Biochemist: The target is p2-like prophage tail protein X, from Novispirillaceae, and the sequence shown may be one domain of it: MRTYAVDQDGIRLDRVVLDAYGTLAGAYEAVIEANPGLAGRIQALMAGDVVNLPSLPNPVQGAALPQRLFD
The binder is a nanobody, numbered sequentially along the chain shown, and its starting sequence is: QVQLAETGGGLVQPGGARTLSCAASESIDSFFAMGWYRQAPGKPRELVAEISRSNLIFYGDSLKGRFTISRDNAANTVNLQMNNLAPEDTALYYCNAKRRTSSGIVEYWGQGTQVTVSS

Backbone model:
Amino acid sequence: MRTYAVDQDGIRLDRVVLDAYGTLAGAYEAVIEANPGLAGRIQALMAGDVVNLPSLPNPVQGAALPQRLFD
Amino acid sequence: QVQLAETGGGLVQPGGARTLSCAASESIDSFFAMGWYRQAPGKPRELVAEISRSNLIFYGDSLKGRFTISRDNAANTVNLQMNNLAPEDTALYYCNAKRRTSSGIVEYWGQGTQVTVSS
């Protein structure tokens, strides 16, 4: 599980999720559930907040391995 | 075809420091996140640190405080500064880059660079 330590006031949770997962779909709800203490601040996190970023099922597998085979 | 090349591994004494560097064959801005994972013998691969294109930093569960990750857009690298190394940090360190596609997230991996901490 990844974590993000908020380093400035006003960071939106949806930006954190988008940066961490590349998408909001399915990820935003999972992050809200993993961070119940942040529910009142999701539009403006505060410096010192810690956001837990749970692992999600299979957005990517080792599909990138084909580049090792491109001889 | 995306290639990631890790450098900076080697043998280091306990308490020492080391900087790993990952050079990408494409602009590092083309990935929404890049980072470092490690795998010690007999253990699962684990996230060390990850940095987003917009400079948000994500850490693995147990590694916060001694390791610092940064982007160097001029050099087109992502760098991991490791301080106060201990034998428990001995592992193969992999660069990872993530790109979003219409069908999901694609991850790219380097071949890995060995860091060995021993007295």
However plausible they look, the binding effects discussed here are only predictions, and the structures are computed too, not measured.

Biochemist: The first trial puts methionine in place of Phe58, in the binder's CDR2. Real talk, is that mutation bad news for binding?

Structural biologist: Yes, predicted binding suffers, so the starting design remains the baseline. In the modelled complex, the binder's Phe58 lies against the target's Arg2, Tyr4, Asp19, Ala20 and Leu53. The methionine variant can't be placed reliably, so its new contacts can't be read. My inference is that a flexible, non-aromatic chain is a poor substitute for a broad ring touching five residues at once.

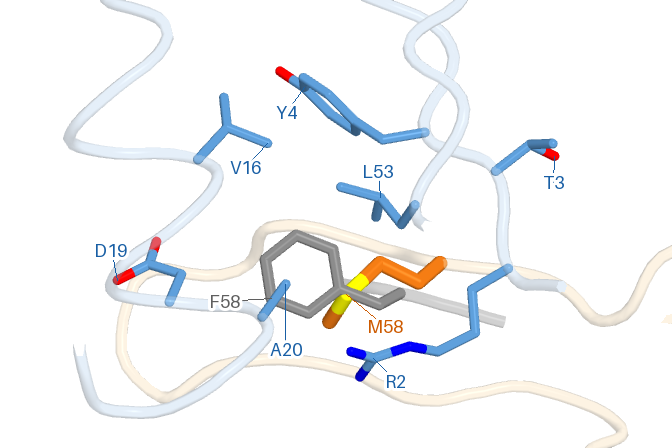
Close-up of methionine in place of the binder's Phe58, with the old side chain in gray, the new one in orange and the target's Arg2, Thr3, Tyr4, Val16, Asp19, Ala20 and Leu53 in blue. Here and below, any dashes link polar atoms that lie close in one sampled model; only those that persist from model to model count as bonds in the text.

Biochemist: The next trial carries two CDR2 mutations together: arginine in place of Ser52 and threonine in place of Tyr59. Is the pair expected to be affinity-enhancing or affinity-reducing?

Structural biologist: Expected to be reducing, and by a large margin, so the baseline stays put. Before the change, the binder's Ser52 hydrogen-bonds to the target's Asp19 and sits against it, while Tyr59 pairs backbone to backbone with the target's Thr3. The double variant has no dependable pose, so neither contact can be followed. Arginine is far bulkier than serine and may not fit that spot, but the trial can't say which mutation does the damage.

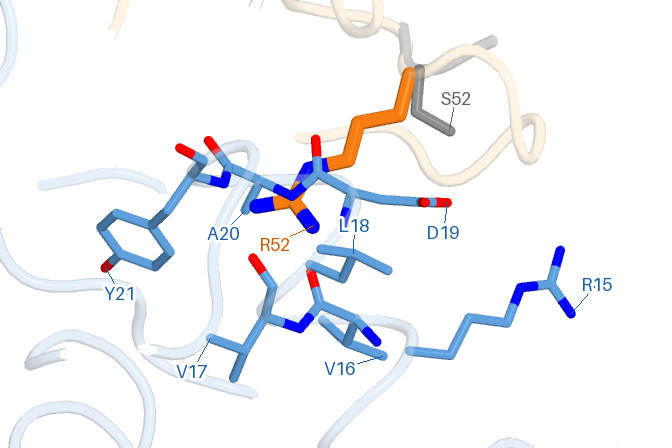
Close-up of arginine in place of the binder's Ser52, laid onto the earlier design's pose, with the target's Arg15, Val16, Val17, Leu18, Asp19, Ala20 and Tyr21.

Biochemist: Now phenylalanine in place of Leu56, also in CDR2. Does this variant bind the target less well than the baseline?

Structural biologist: No, it is predicted to bind better, and Phe56 is carried forward into a new baseline. Leu56 already touches the target's Tyr4, Arg15, Val16 and Asp19. Phe56 keeps all four and adds Ile11. Elsewhere, the binder's Ser54 loses a hydrogen bond to the target's Arg15, and the binder's Arg100 loses its contact with Gly22. The likely reason for the gain is the larger, aromatic surface, which covers more of this mostly greasy patch.

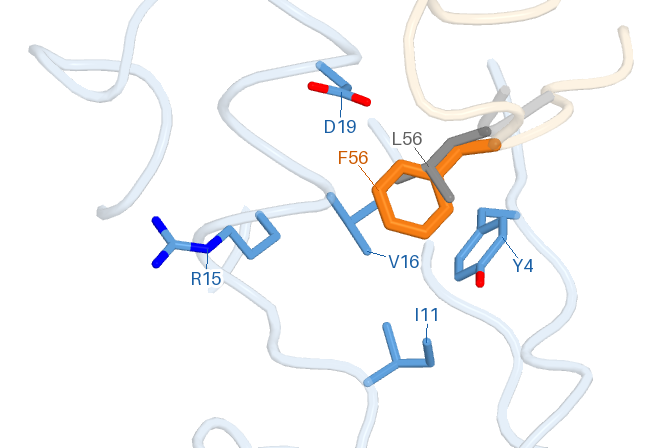
Close-up of phenylalanine in place of the binder's Leu56, with the target's Tyr4, Ile11, Arg15, Val16 and Asp19.

Biochemist: Two neighbours in CDR1 change next: tryptophan in place of Phe32 and leucine in place of Ala33. Real talk, is this pair bad news for binding?

Structural biologist: No, good news: predicted binding rises, and both mutations join the baseline. Phe32 rests on the target's Tyr21 and Gly22. Trp32 keeps those contacts, adds Asp19, and hydrogen-bonds to Asp19's backbone. Leu33 makes only glancing contact with Arg2, Asp19 and Ala20, where Ala33 grazed Asp19 alone. The whole pose also shifts: the binder's Phe58 gains Val16, Arg100 regains Gly22, and Lys98 no longer sits near the like-charged Arg2. Tryptophan offers both a large ring and a polar N-H, which may help here, but the pair isn't separated.

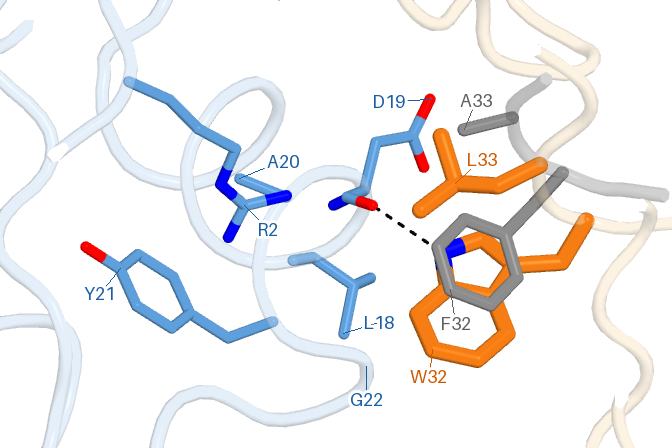
Close-up of tryptophan in place of the binder's Phe32 and leucine in place of its Ala33, with the target's Arg2, Leu18, Asp19, Ala20, Tyr21 and Gly22.

Biochemist: CDR3 comes next, with leucine in place of Arg100 and aspartate in place of Ser103. Is this pair expected to be affinity-enhancing or affinity-reducing?

Structural biologist: Expected to be enhancing, so both are kept in the baseline. Arg100 lies against the target's Gly22, whereas Leu100 rests on Val60. Position 103 stays marginal: Ser103 grazes the target's Gln61, and Asp103 grazes Leu65. The binder's Phe58 gives up its contact with Val16. A greasy leucine is a more natural partner for valine than a charged arginine is, which may explain part of the gain. How much belongs to each mutation is unknown.

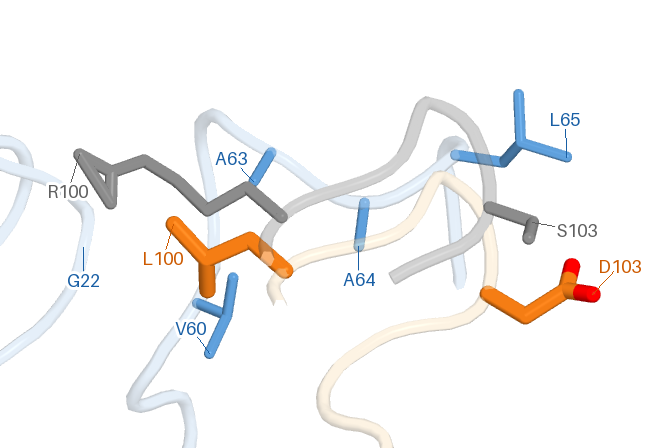
Close-up of leucine in place of the binder's Arg100 and aspartate in place of its Ser103, with the target's Gly22, Val60, Ala63, Ala64 and Leu65.

Biochemist: Back in CDR2, threonine replaces Ser52. Does this variant bind the target less well than the baseline?

Structural biologist: Yes, less well, according to the prediction, so Ser52 stays. What makes this instructive is that the key contact survives: like serine, threonine hydrogen-bonds to the target's Asp19 and sits against it. Further off, the binder's Leu100 loses its touch on Val60. Threonine carries one more methyl group than serine, and that extra bulk may be unwelcome in a tight spot, but the listed contacts don't settle the matter.

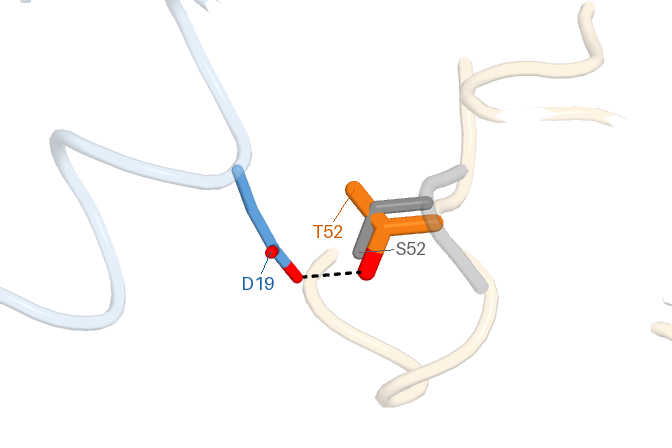
Close-up of threonine in place of the binder's Ser52, with the target's Asp19.

Biochemist: Lysine in place of Tyr59, at the edge of CDR2. Real talk, is it bad news for binding?

Structural biologist: No, good news: binding is predicted to improve, and Lys59 enters the baseline. The contact at this position is unchanged, because the pairing with the target's Thr3 runs backbone to backbone, and either residue can supply it. Neither side chain shows a steady contact of its own. Leu100 again loses Val60, which would hardly explain a gain. The contacts leave this improvement unexplained.

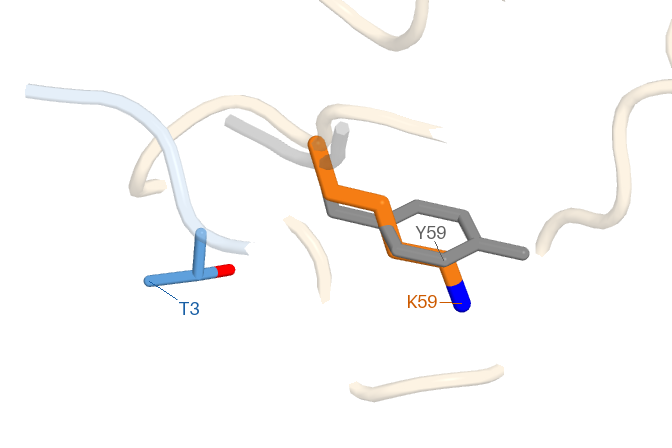
Close-up of lysine in place of the binder's Tyr59, with the target's Thr3.

Biochemist: Serine in place of Gly104, in CDR3. Is it expected to be affinity-enhancing or affinity-reducing?

Structural biologist: Expected to be neither, so the baseline keeps Gly104. Glycine has no steady contact with the target here, and neither does serine. A small polar side chain that touches nothing has little to offer or to spoil, which probably accounts for the flat result.

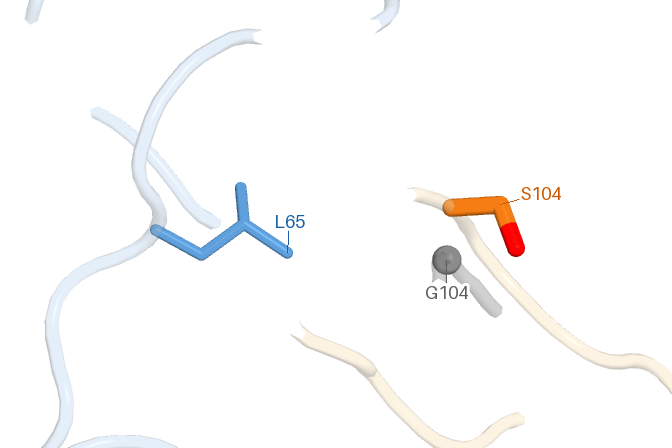
Close-up of serine in place of the binder's Gly104, with the target's Leu65.

Biochemist: Another pair: proline in place of Leu33 in CDR1, and threonine in place of Ser54 in CDR2. Does this variant bind the target less well than the baseline?

Structural biologist: Yes, much less well by prediction, and neither mutation is kept. Thr54 preserves the hydrogen bond that Ser54 makes to the target's Asp19. Pro33 grazes only Asp19, losing Leu33's light touches on Arg2 and Ala20. The pose shifts, and the binder's Trp32 picks up Leu18, yet that doesn't rescue the design. Proline restricts the backbone, so it may disturb the CDR1 loop, but with two mutations made at once that remains a suspicion.

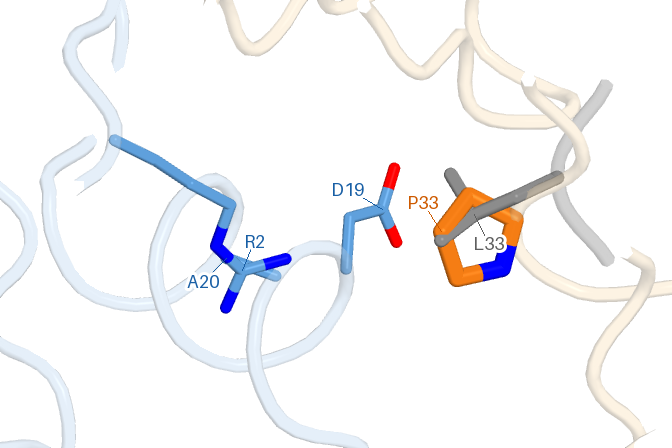
Close-up of proline in place of the binder's Leu33, with the target's Arg2, Asp19 and Ala20.

Biochemist: Valine in place of Ile57 in CDR2, together with arginine in place of Ser102 in CDR3. Real talk, is this pair bad news for binding?

Structural biologist: It's neutral news: predicted binding is about the same, and the baseline is unchanged. Ile57 only brushes the target's Thr3 and Tyr4, and Val57 does likewise. Neither Ser102 nor Arg102 has a steady contact. The pose moves somewhat without a visible benefit. Isoleucine and valine are close relatives in shape and greasiness, so a small effect there is unsurprising.

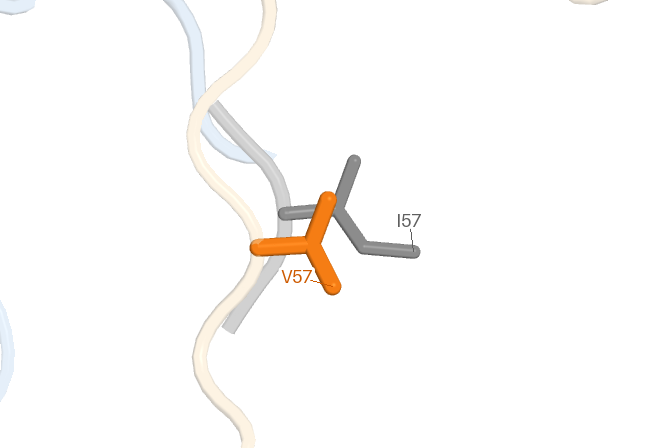
Close-up of valine in place of the binder's Ile57, with no target residue close enough to be drawn.

Biochemist: Tryptophan in place of Phe56, in CDR2. Is this mutation expected to be affinity-enhancing or affinity-reducing?

Structural biologist: Expected to be reducing, so Phe56 holds its place. On paper the contacts look richer: Trp56 still touches the target's Tyr4, Ile11, Arg15, Val16 and Asp19, and it adds a hydrogen bond to Tyr4. More contacts don't guarantee a better prediction. Tryptophan's larger ring system may strain the fit in a spot phenylalanine already fills, though the contacts themselves don't show a penalty.

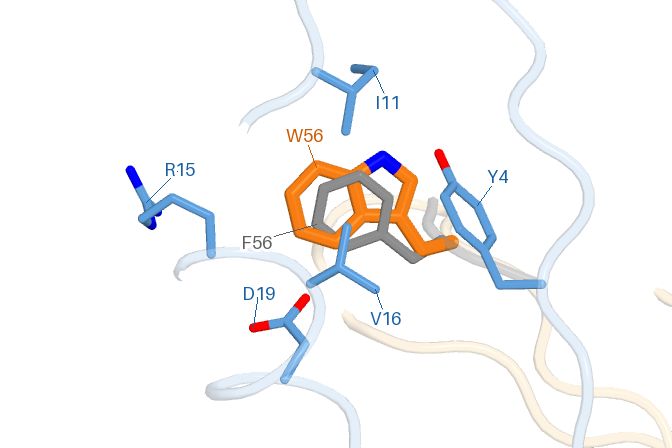
Close-up of tryptophan in place of the binder's Phe56, with the target's Tyr4, Ile11, Arg15, Val16 and Asp19.

Biochemist: The same position, now with leucine in place of Phe56, which restores the starting residue. Does this variant bind the target less well than the baseline?

Structural biologist: Yes, less well, the prediction says, and Phe56 stays. Leu56 still reaches the target's Tyr4, Val16 and Asp19, but loses Ile11 and Arg15. The binder's Ser54 also loses its hydrogen bond to Asp19. The smaller, non-aromatic side chain probably covers too little of the patch, consistent with the gain seen when phenylalanine first came in.

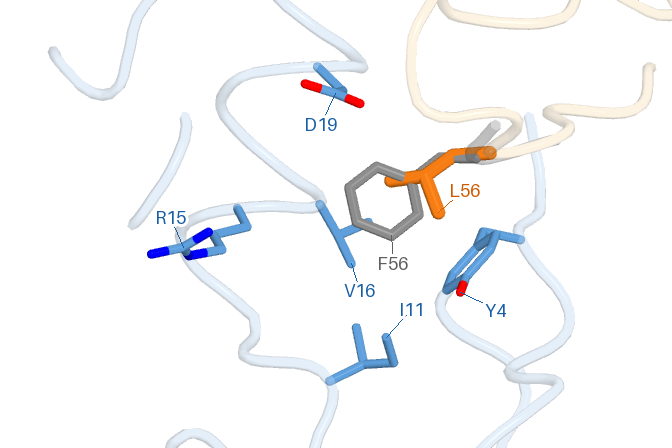
Close-up of leucine in place of the binder's Phe56, with the target's Tyr4, Ile11, Arg15, Val16 and Asp19.

Biochemist: Leucine in place of Phe56 again, this time joined by tryptophan in place of Phe58. Real talk, is the combination bad news for binding?

Structural biologist: Yes, predicted binding suffers badly, and the baseline stands. Phe58 normally spans the target's Arg2, Tyr4, Asp19, Ala20 and Leu53, but this variant has no reliable pose to compare. Leucine at 56 alone costs less than the pair does, which suggests that Trp58 adds harm of its own. Its extra size may be too much for a site that phenylalanine fits.

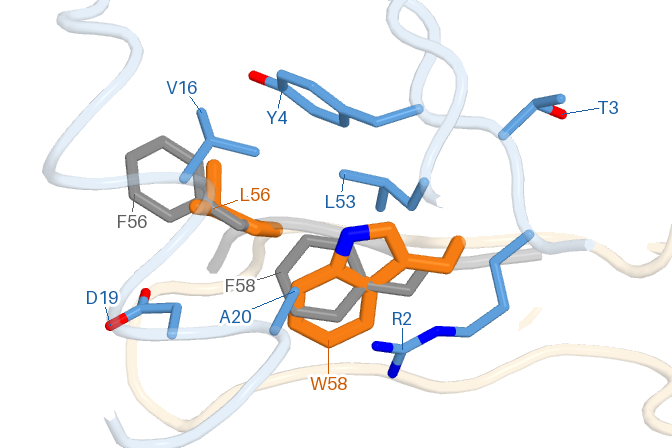
Close-up of tryptophan in place of the binder's Phe58 and leucine in place of its Phe56, with the target's Arg2, Thr3, Tyr4, Val16, Asp19, Ala20 and Leu53.

Biochemist: Aspartate in place of Leu33, in CDR1, with tryptophan in place of Phe56. Is this pair expected to be affinity-enhancing or affinity-reducing?

Structural biologist: Expected to be strongly reducing, so neither is adopted. The model again offers no pose worth reading. Tryptophan at 56 alone is predicted to do less harm, so Asp33 probably contributes. Leu33 sits near the target's Asp19, and a second negative charge there could repel it. Arg2 is also nearby and might have offset that, so the explanation is tentative.

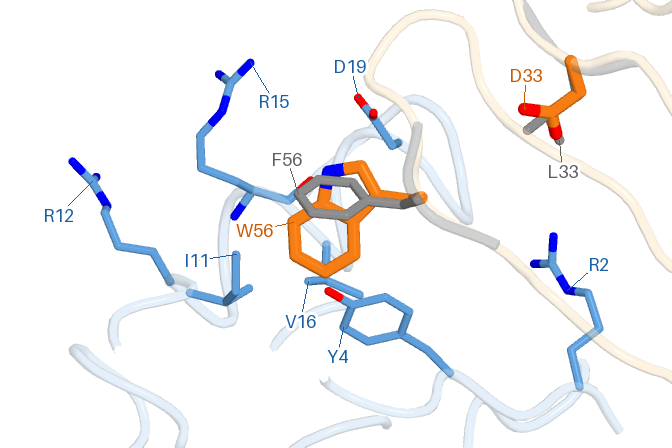
Close-up of tryptophan in place of the binder's Phe56 and aspartate in place of its Leu33, laid onto the earlier design's pose, with the target's Arg2, Tyr4, Ile11, Arg12, Arg15, Val16 and Asp19.

Biochemist: Glutamate in place of Ser102, in CDR3. Does this variant bind the target less well than the baseline?

Structural biologist: No, just as well, as far as the prediction can tell, and Ser102 is retained. Serine has no steady contact with the target, and Glu102 merely grazes Ala64. Alanine gives a negative charge nothing to pair with, so little change is reasonable.

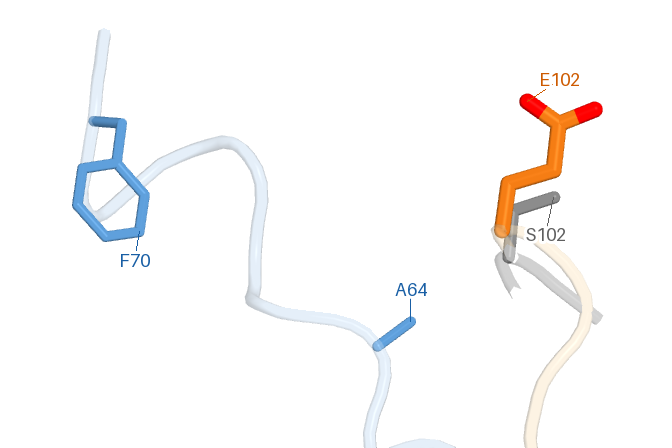
Close-up of glutamate in place of the binder's Ser102, with the target's Ala64 and Phe70.

Biochemist: Alanine in place of Gly104, in CDR3. Real talk, is it bad news for binding?

Structural biologist: Neutral news again: the predicted effect is negligible, and Gly104 remains in the baseline. Glycine makes no steady contact, and Ala104 only skims the target's Gln67. One added methyl group at the margin of the interface probably has too little to work with.

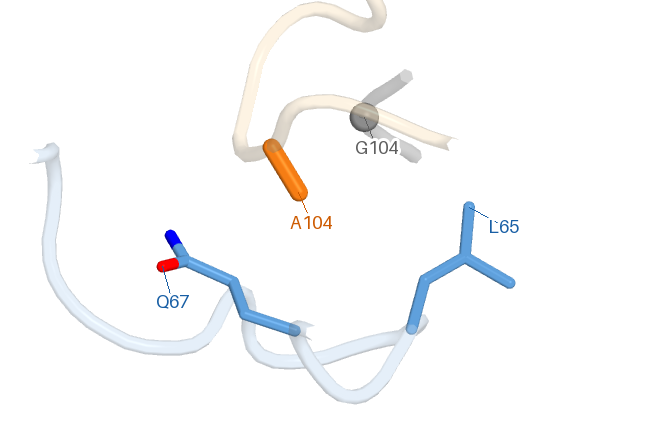
Close-up of alanine in place of the binder's Gly104, with the target's Leu65 and Gln67.

Biochemist: Threonine in place of Ser102. Is it expected to be affinity-enhancing or affinity-reducing?

Structural biologist: Expected to be neither, so the baseline is unchanged. Serine and threonine both lack a steady contact with the target here. The two are also chemically similar, which fits the flat prediction.

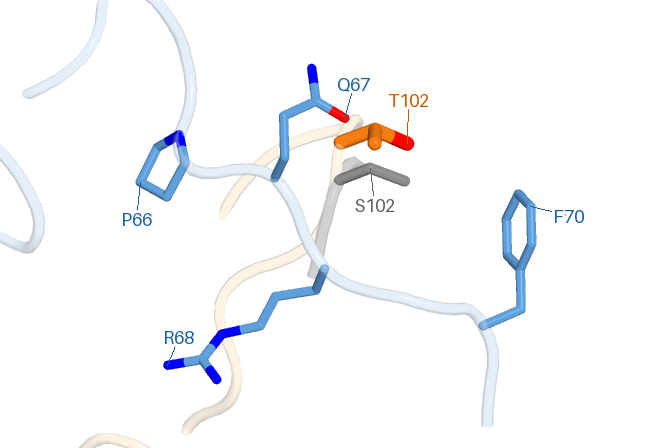
Close-up of threonine in place of the binder's Ser102, with the target's Pro66, Gln67, Arg68 and Phe70.

Biochemist: Which design is the best overall, and what does it carry?

Structural biologist: It is the baseline set when lysine replaced Tyr59. It carries Trp32, Leu33, Phe56, Lys59, Leu100 and Asp103, and is predicted to bind far better than the starting design, through a confidently modelled interface. Its sequence is: QVQLAETGGGLVQPGGARTLSCAASESIDSFWLMGWYRQAPGKPRELVAEISRSNFIFKGDSLKGRFTISRDNAANTVNLQMNNLAPEDTALYYCNAKRLTSDGIVEYWGQGTQVTVSS

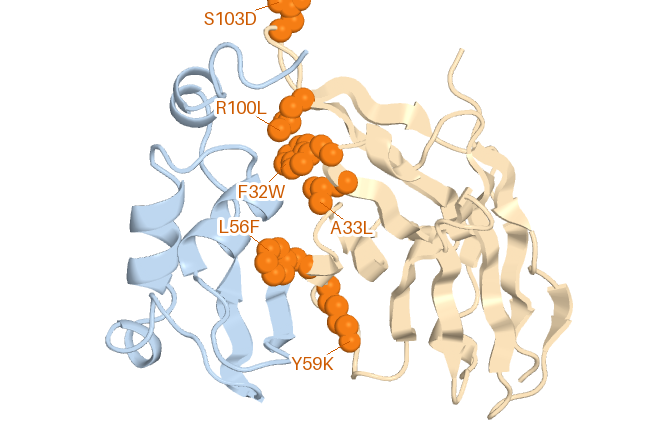
The whole final complex, with the target in pale blue, the binder in pale orange and the side chains that differ from the start shown as orange spheres.

Biochemist: So what does this target want from a binder?

Structural biologist: The predictions favor a CDR2 built around two phenylalanines. Phe56 covers the target's Tyr4, Ile11, Arg15, Val16 and Asp19, and both leucine and tryptophan do worse there. Phe58 covers Arg2, Tyr4, Asp19, Ala20 and Leu53. Methionine is worse in its place, and tryptophan looks poor too, though it was tried only alongside leucine at 56.

Biochemist: And the polar contacts?

Structural biologist: Asp19 is the hub. Ser52 and Ser54 both hydrogen-bond to it, and position 52 favors the small serine: threonine is worse even with the bond intact, and arginine appears in a pair that fares very badly. Glu50 forms a salt bridge with the target's Arg2, a sensible charge match to preserve, though no trial tests it. At 59, the backbone pairing with Thr3 matters more visibly than the side chain. Lysine is favored there, for reasons the contacts don't reveal.

Biochemist: What about the other two loops?

Structural biologist: In CDR1, the predictions favor Trp32 with Leu33, a large aromatic beside a greasy residue, though their shares of the gain are unresolved. Proline or aspartate at 33 is best avoided, with the caution that each came with a second mutation. In CDR3, Leu100 is favored together with Asp103, and in the final model Leu100 rests on the target's Gly22 and Phe70. Positions 102 and 104 tolerate what was tried and offer little leverage. The broader lesson is to fill the greasy patch without overfilling it, keep small hydroxyl side chains facing Asp19, and not assume that an extra contact means a better binder.